# Side-chain substitutions in a nanobody directed at a ParE-like toxin

The target is a bacterial ParE-like toxin domain-containing protein, with the sequence: MRHFASPSYWECYERLPENIRNIANKNFKLLKTNPSLPSLHLKKVKRYYSVRIGMKYRALGIGIKEGILWFWIGTHSEYDKIISQIG

The starting binder is a nanobody (VHH), with the sequence: QVKLEESGGGSVQAGGSLRLSCAASGHTSLILAMGWFRQVPGKEREGVARIVILTDRKWYADSVRDRFTISQDNAKNTVYLQMNSLKLEDTAIYYCTLEAILSEDEPELEIVWGQGTQVTVSS

The predicted pose of the binder on its target:
């Protein structure tokens, strides 16, 4: 399974605290090498995928033919609002 | 087929203001971001302003920060660029951009570009 990140993902990513960016980098490295790791909490909600980035952050992706396109990263509270709007 | 309908360009004296509009029409599954690039002929295209639709988070190039404001009307899938205190160096073709997933059946990231709107700032 391949993983891609959209321009909007990177824009959100650049606004994260540095420690959270480091966790995101680590978790996406793990997604590429061992996507089934339980610590990633990779979940599917309808056509969307989410992963945990530390305790208070999440990333959102959408399934595409080639894999998962990650389009957003941010706080858990923002995630809840977004998923209620698009889920 | 998605289209970007751009408006609001034209000529203005330095120090003046213009407001660009860009509306996305057609079928989209999920709009992620919209924004503006500009290009002076013969030079590289540069980003001007961008808004992440889902969170209303905004980004501006350093050269326009504090003079330009990007905003959205989600009900109309429309973004606006308010350009104040315009300078000669703001003269360019301004392109609206859309980052979206257009189809639910075959989801795929699409970057859609408008046809471009001329903005000319004169002394």

Residues are numbered sequentially along each chain, not by an antibody scheme. The site combines a helical stretch of the target bearing Ser8, Glu11 and Arg15, a second bearing Glu78 and Ile82, and strand residues including Ile62, Leu69 and Phe71, with Arg47, Ile64 and Lys65 in adjoining loops. All three of the binder's complementarity-determining regions (CDRs) reach it. The structures and binding effects described here are computed, and none is an experimental observation.

## Trial 1: L32T + I101Y + L109E

Three hydrophobic binder residues are replaced together. Leu32 in CDR1 rests on target Phe71, while in CDR3 Ile101 meets target Ile62 and Leu109 meets target Ser6 and Leu69. For this variant, the predicted strength of binding shrinks sharply, and no reliable bound arrangement emerges. Polar groups probably suit this largely nonpolar surface poorly, although no single substitution can be blamed. The starting design is retained.

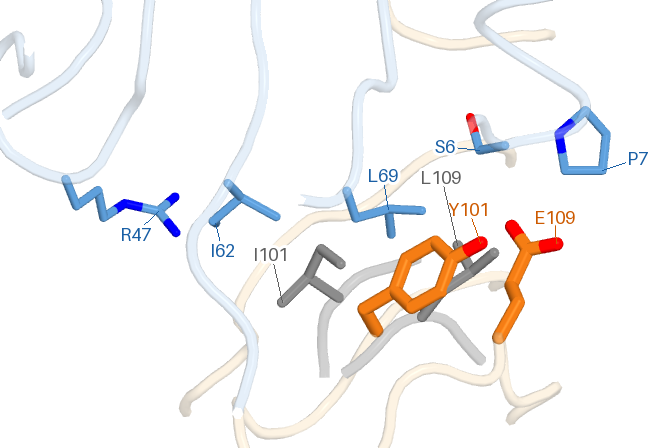
I101Y and L109E near target Ser6, Ile62 and Leu69, with old side chains in gray, new ones in orange and target residues in blue. The close-ups each come from a single predicted structure, whose polar contacts are dashed; the discussion ignores those that don't recur across predictions.

## Trial 2: I101F

Binder Ile101, in contact with target Ile62, alone becomes phenylalanine. Predicted binding is far worse than that of the starting design, which is kept. The complex again cannot be modelled with confidence. Because phenylalanine is also hydrophobic, the likely problem is the size or shape of its ring.

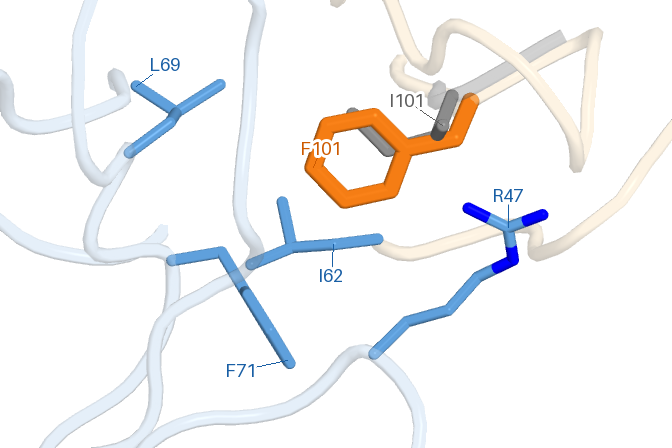
I101F with target Arg47, Ile62, Leu69 and Phe71.

## Trial 3: E108K

This substitution reverses the charge of CDR3 Glu108, which only grazes target Ile64. The computed effect on binding is an improvement, and E108K is carried forward. Lys108 grazes Ile64 just as lightly, so direct contacts do not explain the gain. One possibility is reduced repulsion within the binder's very acidic CDR3.

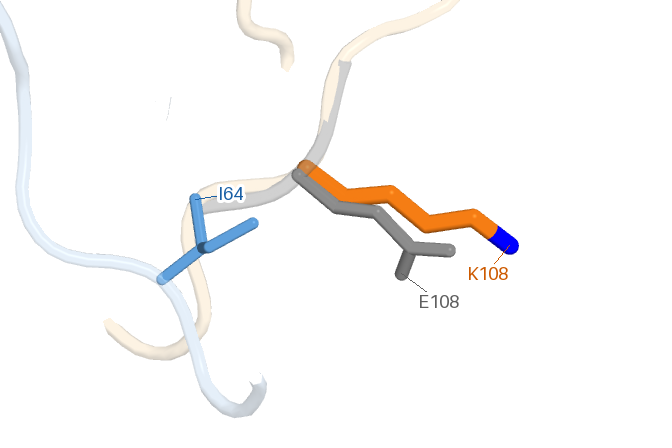
E108K beside target Ile64.

## Trial 4: S29F

Ser29 in CDR1 hydrogen-bonds to target Arg47. The S29F variant is predicted to gain affinity and becomes the best design so far. Phe29 gives up those hydrogen bonds and lies against target Ile62, while binder Glu104 acquires a backbone hydrogen bond to Arg47. Covering more nonpolar surface while the arginine keeps a partner plausibly accounts for the gain.

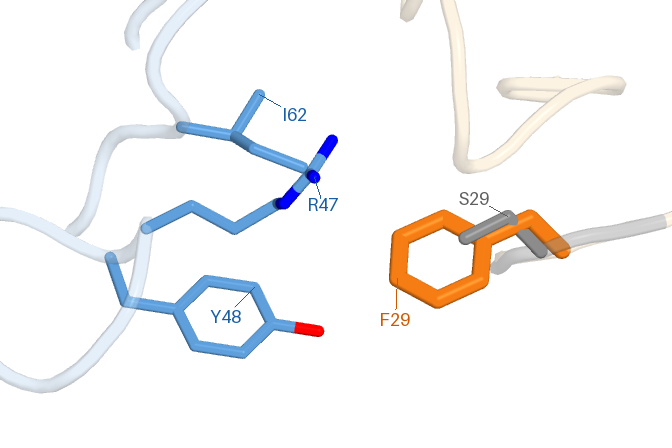
S29F with target Arg47, Tyr48 and Ile62.

## Trial 5: P107Y

Pro107 in CDR3 lightly brushes target Arg47, Ile62, Gly63 and Ile64. With tyrosine in its place, the modelled strength of binding falls steeply, and the substitution is set aside. Tyr107 hydrogen-bonds to Arg47 and presses against Arg47, Gly63 and Ile64, but binder Glu104 loses its backbone bond to that arginine. The added contacts may come at the cost of a favorable loop conformation, which proline's rigid ring could help maintain.

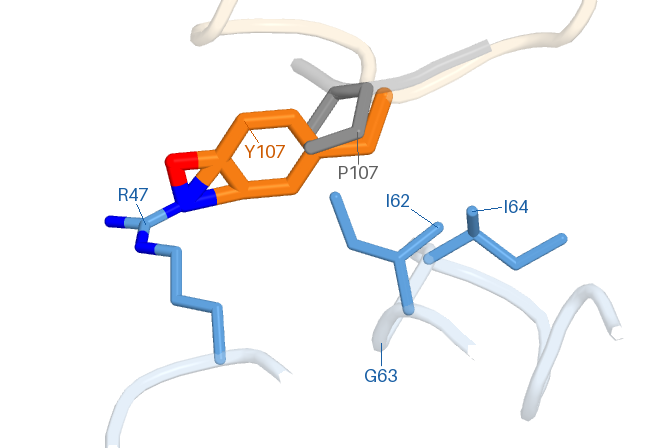
P107Y with target Arg47, Ile62, Gly63 and Ile64.

## Trial 6: V52L + E106Y + P107Y

P107Y now accompanies substitutions at CDR2 Val52, which touches target Cys12, and CDR3 Glu106, which has no persistent partner. Predicted binding is better than that of the best design so far, and all three are carried forward.

Leu52 lies against target Ser8 and Glu11, Tyr106 against Lys65, and Tyr107 against Ile62. Elsewhere, binder Phe29 reaches target Tyr48, Leu30 reaches Ile86, and Ile101 reaches Phe71. Binder Thr55 leaves target Trp72, and the Glu104 bond to Arg47 disappears. The binder appears to settle more fully onto the hydrophobic surface. Credit cannot be assigned from this trial alone, but the effect of Tyr107 evidently depends on its context.

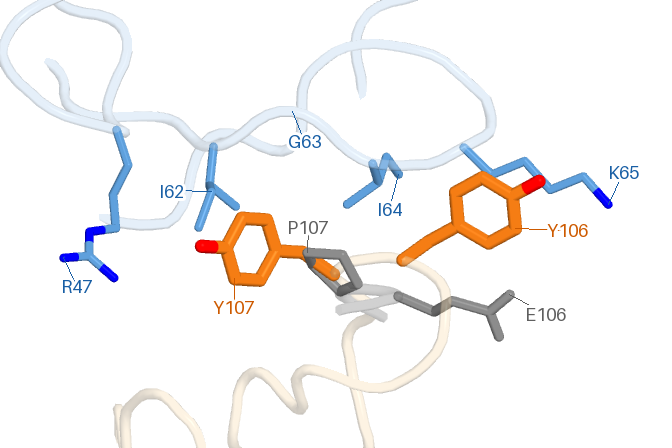
E106Y and P107Y with target Arg47, Ile62, Ile64 and Lys65.

## Trial 7: Y106T

Binder Tyr106, lying along target Lys65, is shortened to threonine. The predicted effect on binding is a large reduction, so tyrosine stays. Thr106 finds no lasting partner, binder Tyr107 picks up target Ile64, and the recently gained contacts of Phe29, Leu30 and Ile101 vanish. A large ring against the lysine's hydrocarbon chain therefore seems to support the seating of both CDR1 and CDR3.

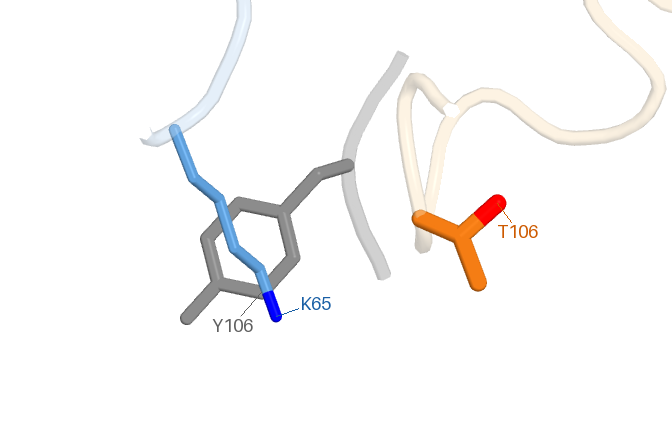
Y106T beside target Lys65.

## Trial 8: L52M

Binder Leu52, which contacts target Ser8 and Glu11, becomes methionine. The variant keeps about the same computed affinity and is not adopted. Met52 touches the same residues, suggesting that this part of the helix accepts branched and unbranched side chains alike.

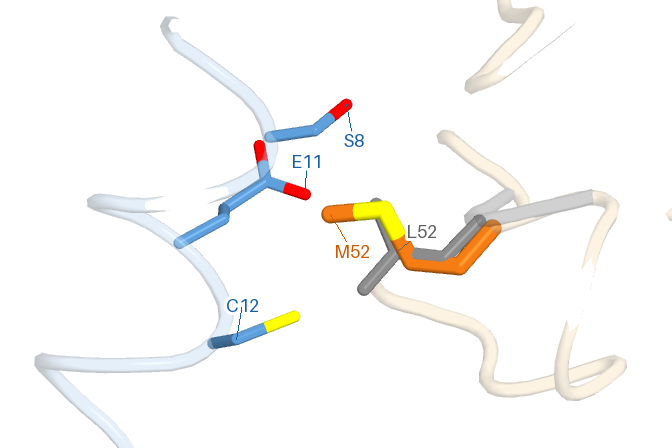
L52M with target Ser8, Glu11 and Cys12.

## Trial 9: E104T

Glu104 in CDR3, now without a stable target contact, becomes threonine. The predicted strength of binding persists, and the best design so far is unchanged. Thr104 likewise has no partner, which probably explains the tolerance. In CDR2, Arg57 gains contact with target Arg15 and Thr55 leaves target Ile82, with no evident net effect.

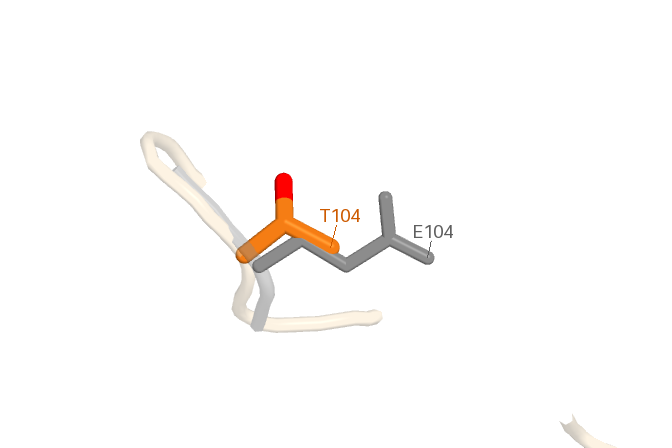
E104T, with no target residue close enough to be drawn.

## Trial 10: L32Y

Tyrosine replaces binder Leu32, which sits against target Phe71. Modelled binding is much worse than that of the best design so far, and leucine is retained. No dependable bound structure is obtained. The longer, hydroxyl-bearing ring may not fit the space beside Phe71.

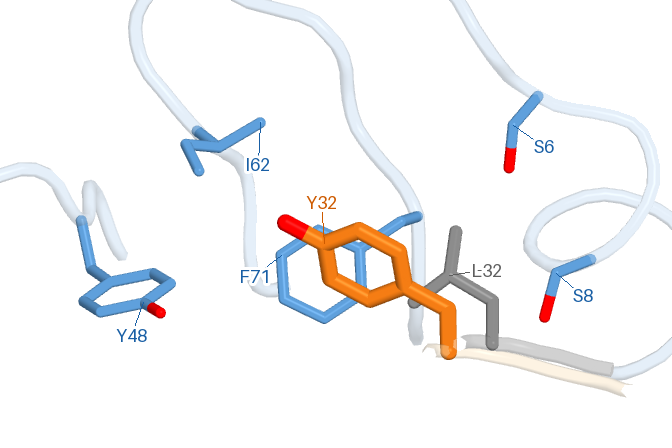
L32Y with target Ser6, Ser8, Tyr48, Ile62 and Phe71.

## Trial 11: L30E + R50K + R57A

Leu30 in CDR1 contacts target Phe71 and Ile86, while Arg50 and Arg57 in CDR2 form salt bridges with target Glu11 and Glu78, respectively. The computed effect of replacing all three is a large reduction in binding, and none of the substitutions is kept.

Lys50 preserves the Glu11 bridge, whereas Ala57 loses the Glu78 bridge and only skims target Trp72. Glu30 turns to target Ile62 and hydrogen-bonds to Tyr48, and binder Phe29 loses its hold on Arg47, Tyr48 and Ile62. New CDR2 contacts, Leu52 with target Trp72 and Leu54 with Tyr48 and Ile86, do not compensate. A charge in the hydrophobic patch is a plausible cause, but it is not tested separately.

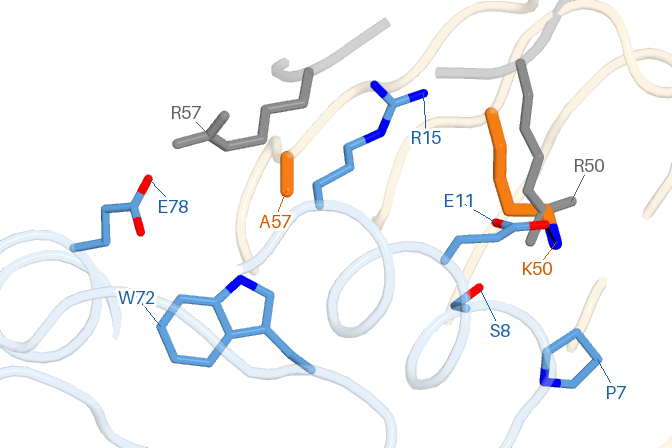
R50K and R57A with target Glu11, Arg15, Trp72 and Glu78.

## Trial 12: D56N

Asp56 in CDR2 makes no consistent contact with the target. The D56N variant is expected to keep its affinity and is not carried forward. Asn56 is equally unengaged, so the charge here seems to matter little.

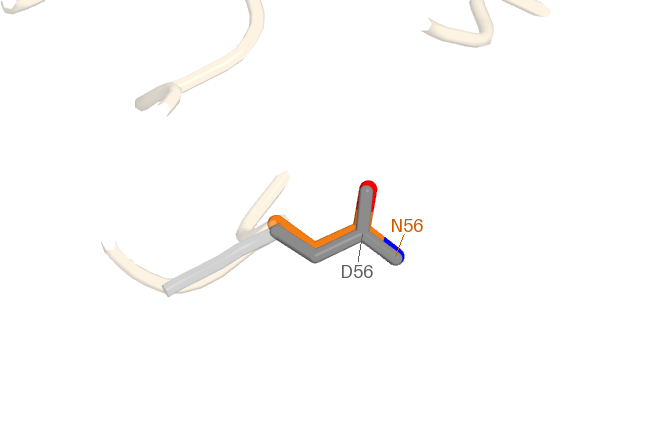
D56N, with no target residue near enough to be shown.

## Trial 13: F29D + L30I + Y106W

Binder Phe29 contacts target Arg47, Tyr48 and Ile62, Leu30 contacts Phe71 and Ile86, and Tyr106 contacts Lys65. With all three substituted, the predicted strength of binding holds roughly steady, and the earlier residues remain. Asp29 forms a salt bridge with Arg47, Ile30 lies against Tyr48 and Ile86, and Trp106 covers Ile64 as well as Lys65. The ion pair may stand in for the lost ring contacts while positions 30 and 106 keep their chemical character, although opposing effects could also cancel.

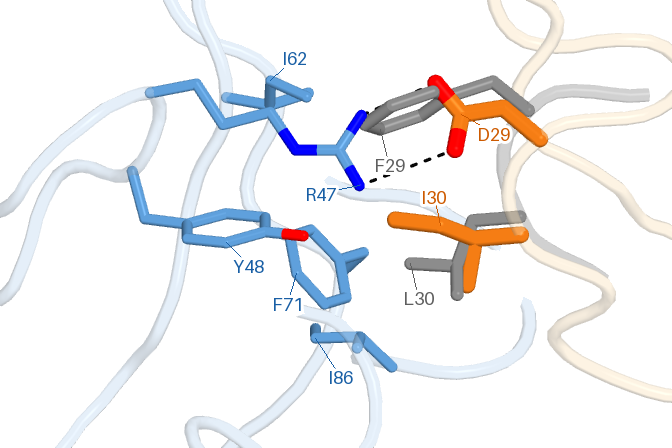
F29D and L30I with target Arg47, Tyr48, Ile62, Phe71 and Ile86.

## Trial 14: R57Y

Binder Arg57, the salt-bridge partner of target Glu78, becomes tyrosine. Predicted binding is on par with that of the best design so far, which stands. Tyr57 abandons the bridge and rests against target Arg15. Binder Thr55 leaves target Ile82, and binder Glu99 comes close to the like-charged target Glu11. The bridge thus appears replaceable, perhaps because the ring's contact with Arg15 compensates.

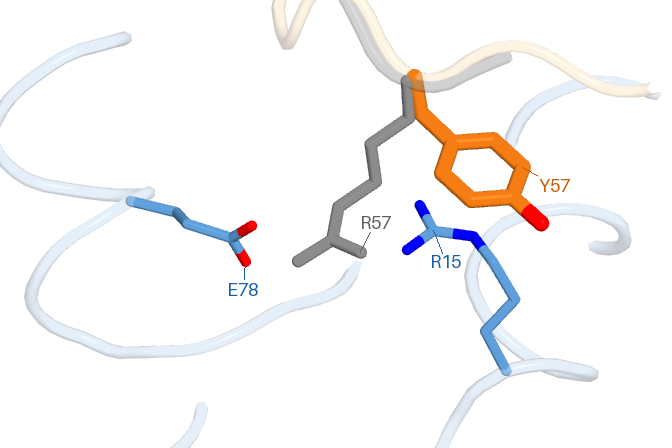
R57Y with target Arg15 and Glu78.

## Trial 15: L52Q

Polar glutamine replaces binder Leu52 against target Ser8 and Glu11. The modelled effect on binding is neutral, and leucine stays. Gln52 hydrogen-bonds to the Ser8 backbone and to Glu11, while binder Leu54 and Thr55 lose contact with target Phe71 and Ile82, respectively. The polar gains may offset these losses, and the position evidently need not be hydrophobic.

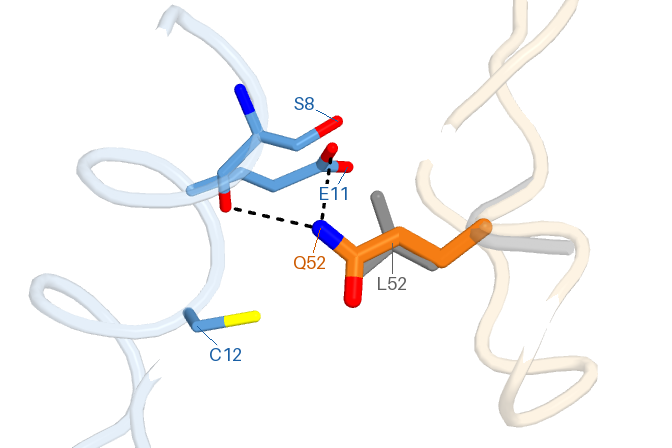
L52Q with target Ser8, Glu11 and Cys12.

## Trial 16: R57K

Lysine replaces binder Arg57 opposite target Glu78. The variant retains its predicted affinity and is not adopted. Lys57 maintains the salt bridge and also touches target Arg15. As with tyrosine, the result suggests a position that accommodates several large side chains.

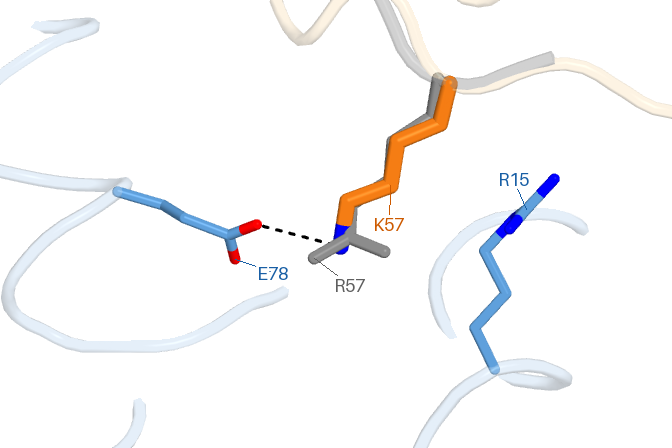
R57K with target Arg15 and Glu78.

## Trial 17: L32F

Binder Leu32, against target Phe71, becomes phenylalanine. The computed strength of binding drops greatly, so leucine remains. Phe32 touches both Leu69 and Phe71, and binder Tyr107 picks up target Ile64. However, binder Leu30 loses target Phe71 and Ile86, and Phe29 loses Tyr48. The ring probably pushes the rest of CDR1 away, and since tyrosine also fares poorly, bulk seems a likelier cause than the hydroxyl group.

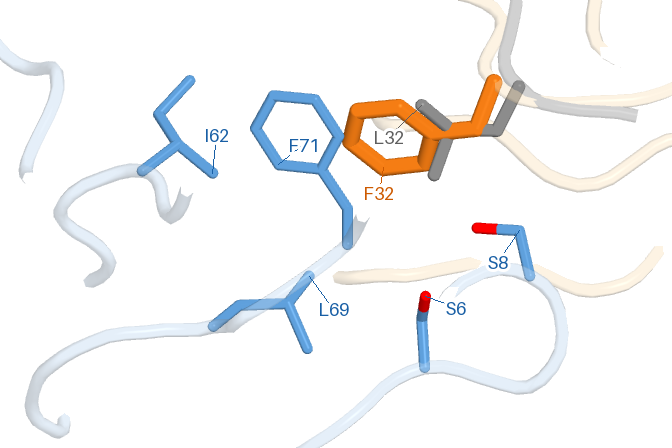
L32F with target Ser6, Ser8, Ile62, Leu69 and Phe71.

## Trial 18: L109Y

Leu109 in CDR3, which contacts target Ser6 and Leu69, becomes tyrosine. Predicted binding falls far below that of the best design so far, and the substitution is discarded. Tyr109 keeps the same partners, but binder Ile101 loses target Phe71 and Tyr107 gains target Arg47. The larger ring appears to displace CDR3.

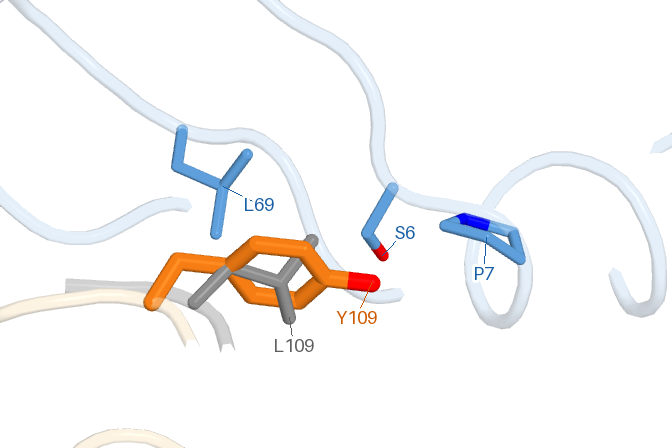
L109Y with target Ser6, Pro7 and Leu69.

## Trial 19: L109K

The same leucine, beside target Ser6 and Leu69, is exchanged for lysine. The predicted effect is a severe reduction in binding, and leucine is kept. The model finds no trustworthy placement for the binder. Burying a charge beside Leu69 is probably costly, and the results with tyrosine and lysine together suggest a need for a compact, nonpolar side chain.

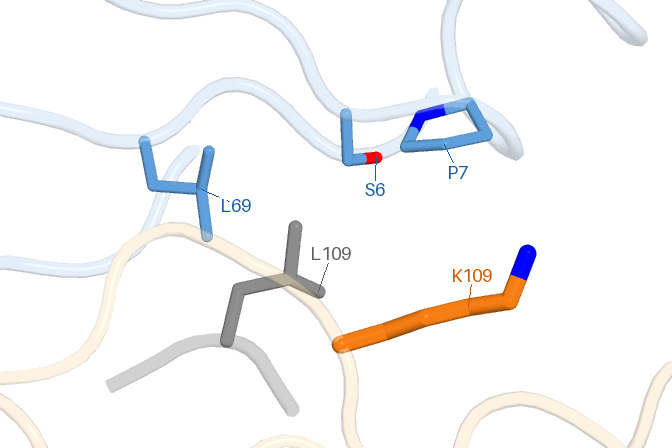
L109K with target Ser6, Pro7 and Leu69.

## The resulting design and the preferences of the target

The best design overall is that of trial 6, carrying S29F + V52L + E106Y + P107Y + E108K. Its interface is modelled with confidence, and its predicted binding is far better than that of the starting design.

Its sequence is: QVKLEESGGGSVQAGGSLRLSCAASGHTFLILAMGWFRQVPGKEREGVARILILTDRKWYADSVRDRFTISQDNAKNTVYLQMNSLKLEDTAIYYCTLEAILSEDYYKLEIVWGQGTQVTVSS

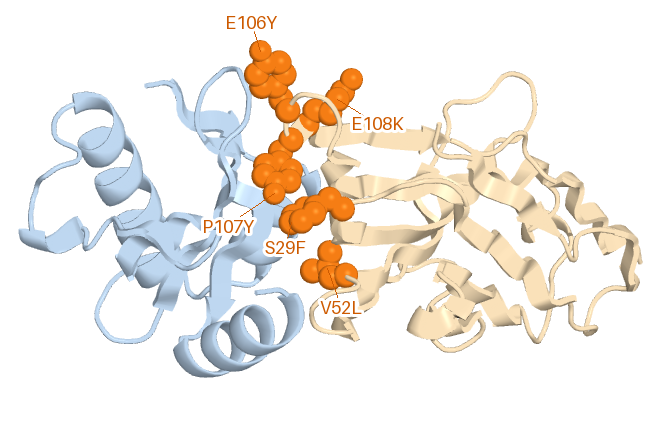
The whole final complex, with the target in pale blue, the binder in pale orange and side chains that differ from the start as orange spheres.

The predictions favor a close aliphatic fit to target Ile62, Leu69 and Phe71, supplied by binder Leu32, Ile101 and Leu109. Around this core, they favor a hydrophobic residue at binder position 30 facing target Ile86, and a large aromatic residue at 106 against target Lys65. Tyr107 is accommodated against target Ile62 in the design that also carries Leu52 and Tyr106. Phenylalanine is preferred to serine at 29, although aspartate paired with target Arg47 is tolerated in one combination. Lysine is preferred to glutamate at 108, for reasons the contacts do not reveal.

The modelled interface also includes binder Glu99 hydrogen-bonded to target Ser6 and Ser8, Arg50 paired with Glu11, and Leu54 against Phe71 and Ile82, though none is tested alone. There is latitude at binder position 52 (leucine, methionine or glutamine), at 57 (arginine, lysine or tyrosine), and at the unengaged positions 56 and 104. The predictions argue against aromatic rings at 32, 101 or 109, a charge at 109 and possibly at 30, a small residue at 106, and added contacts that unseat neighboring residues from the hydrophobic surface.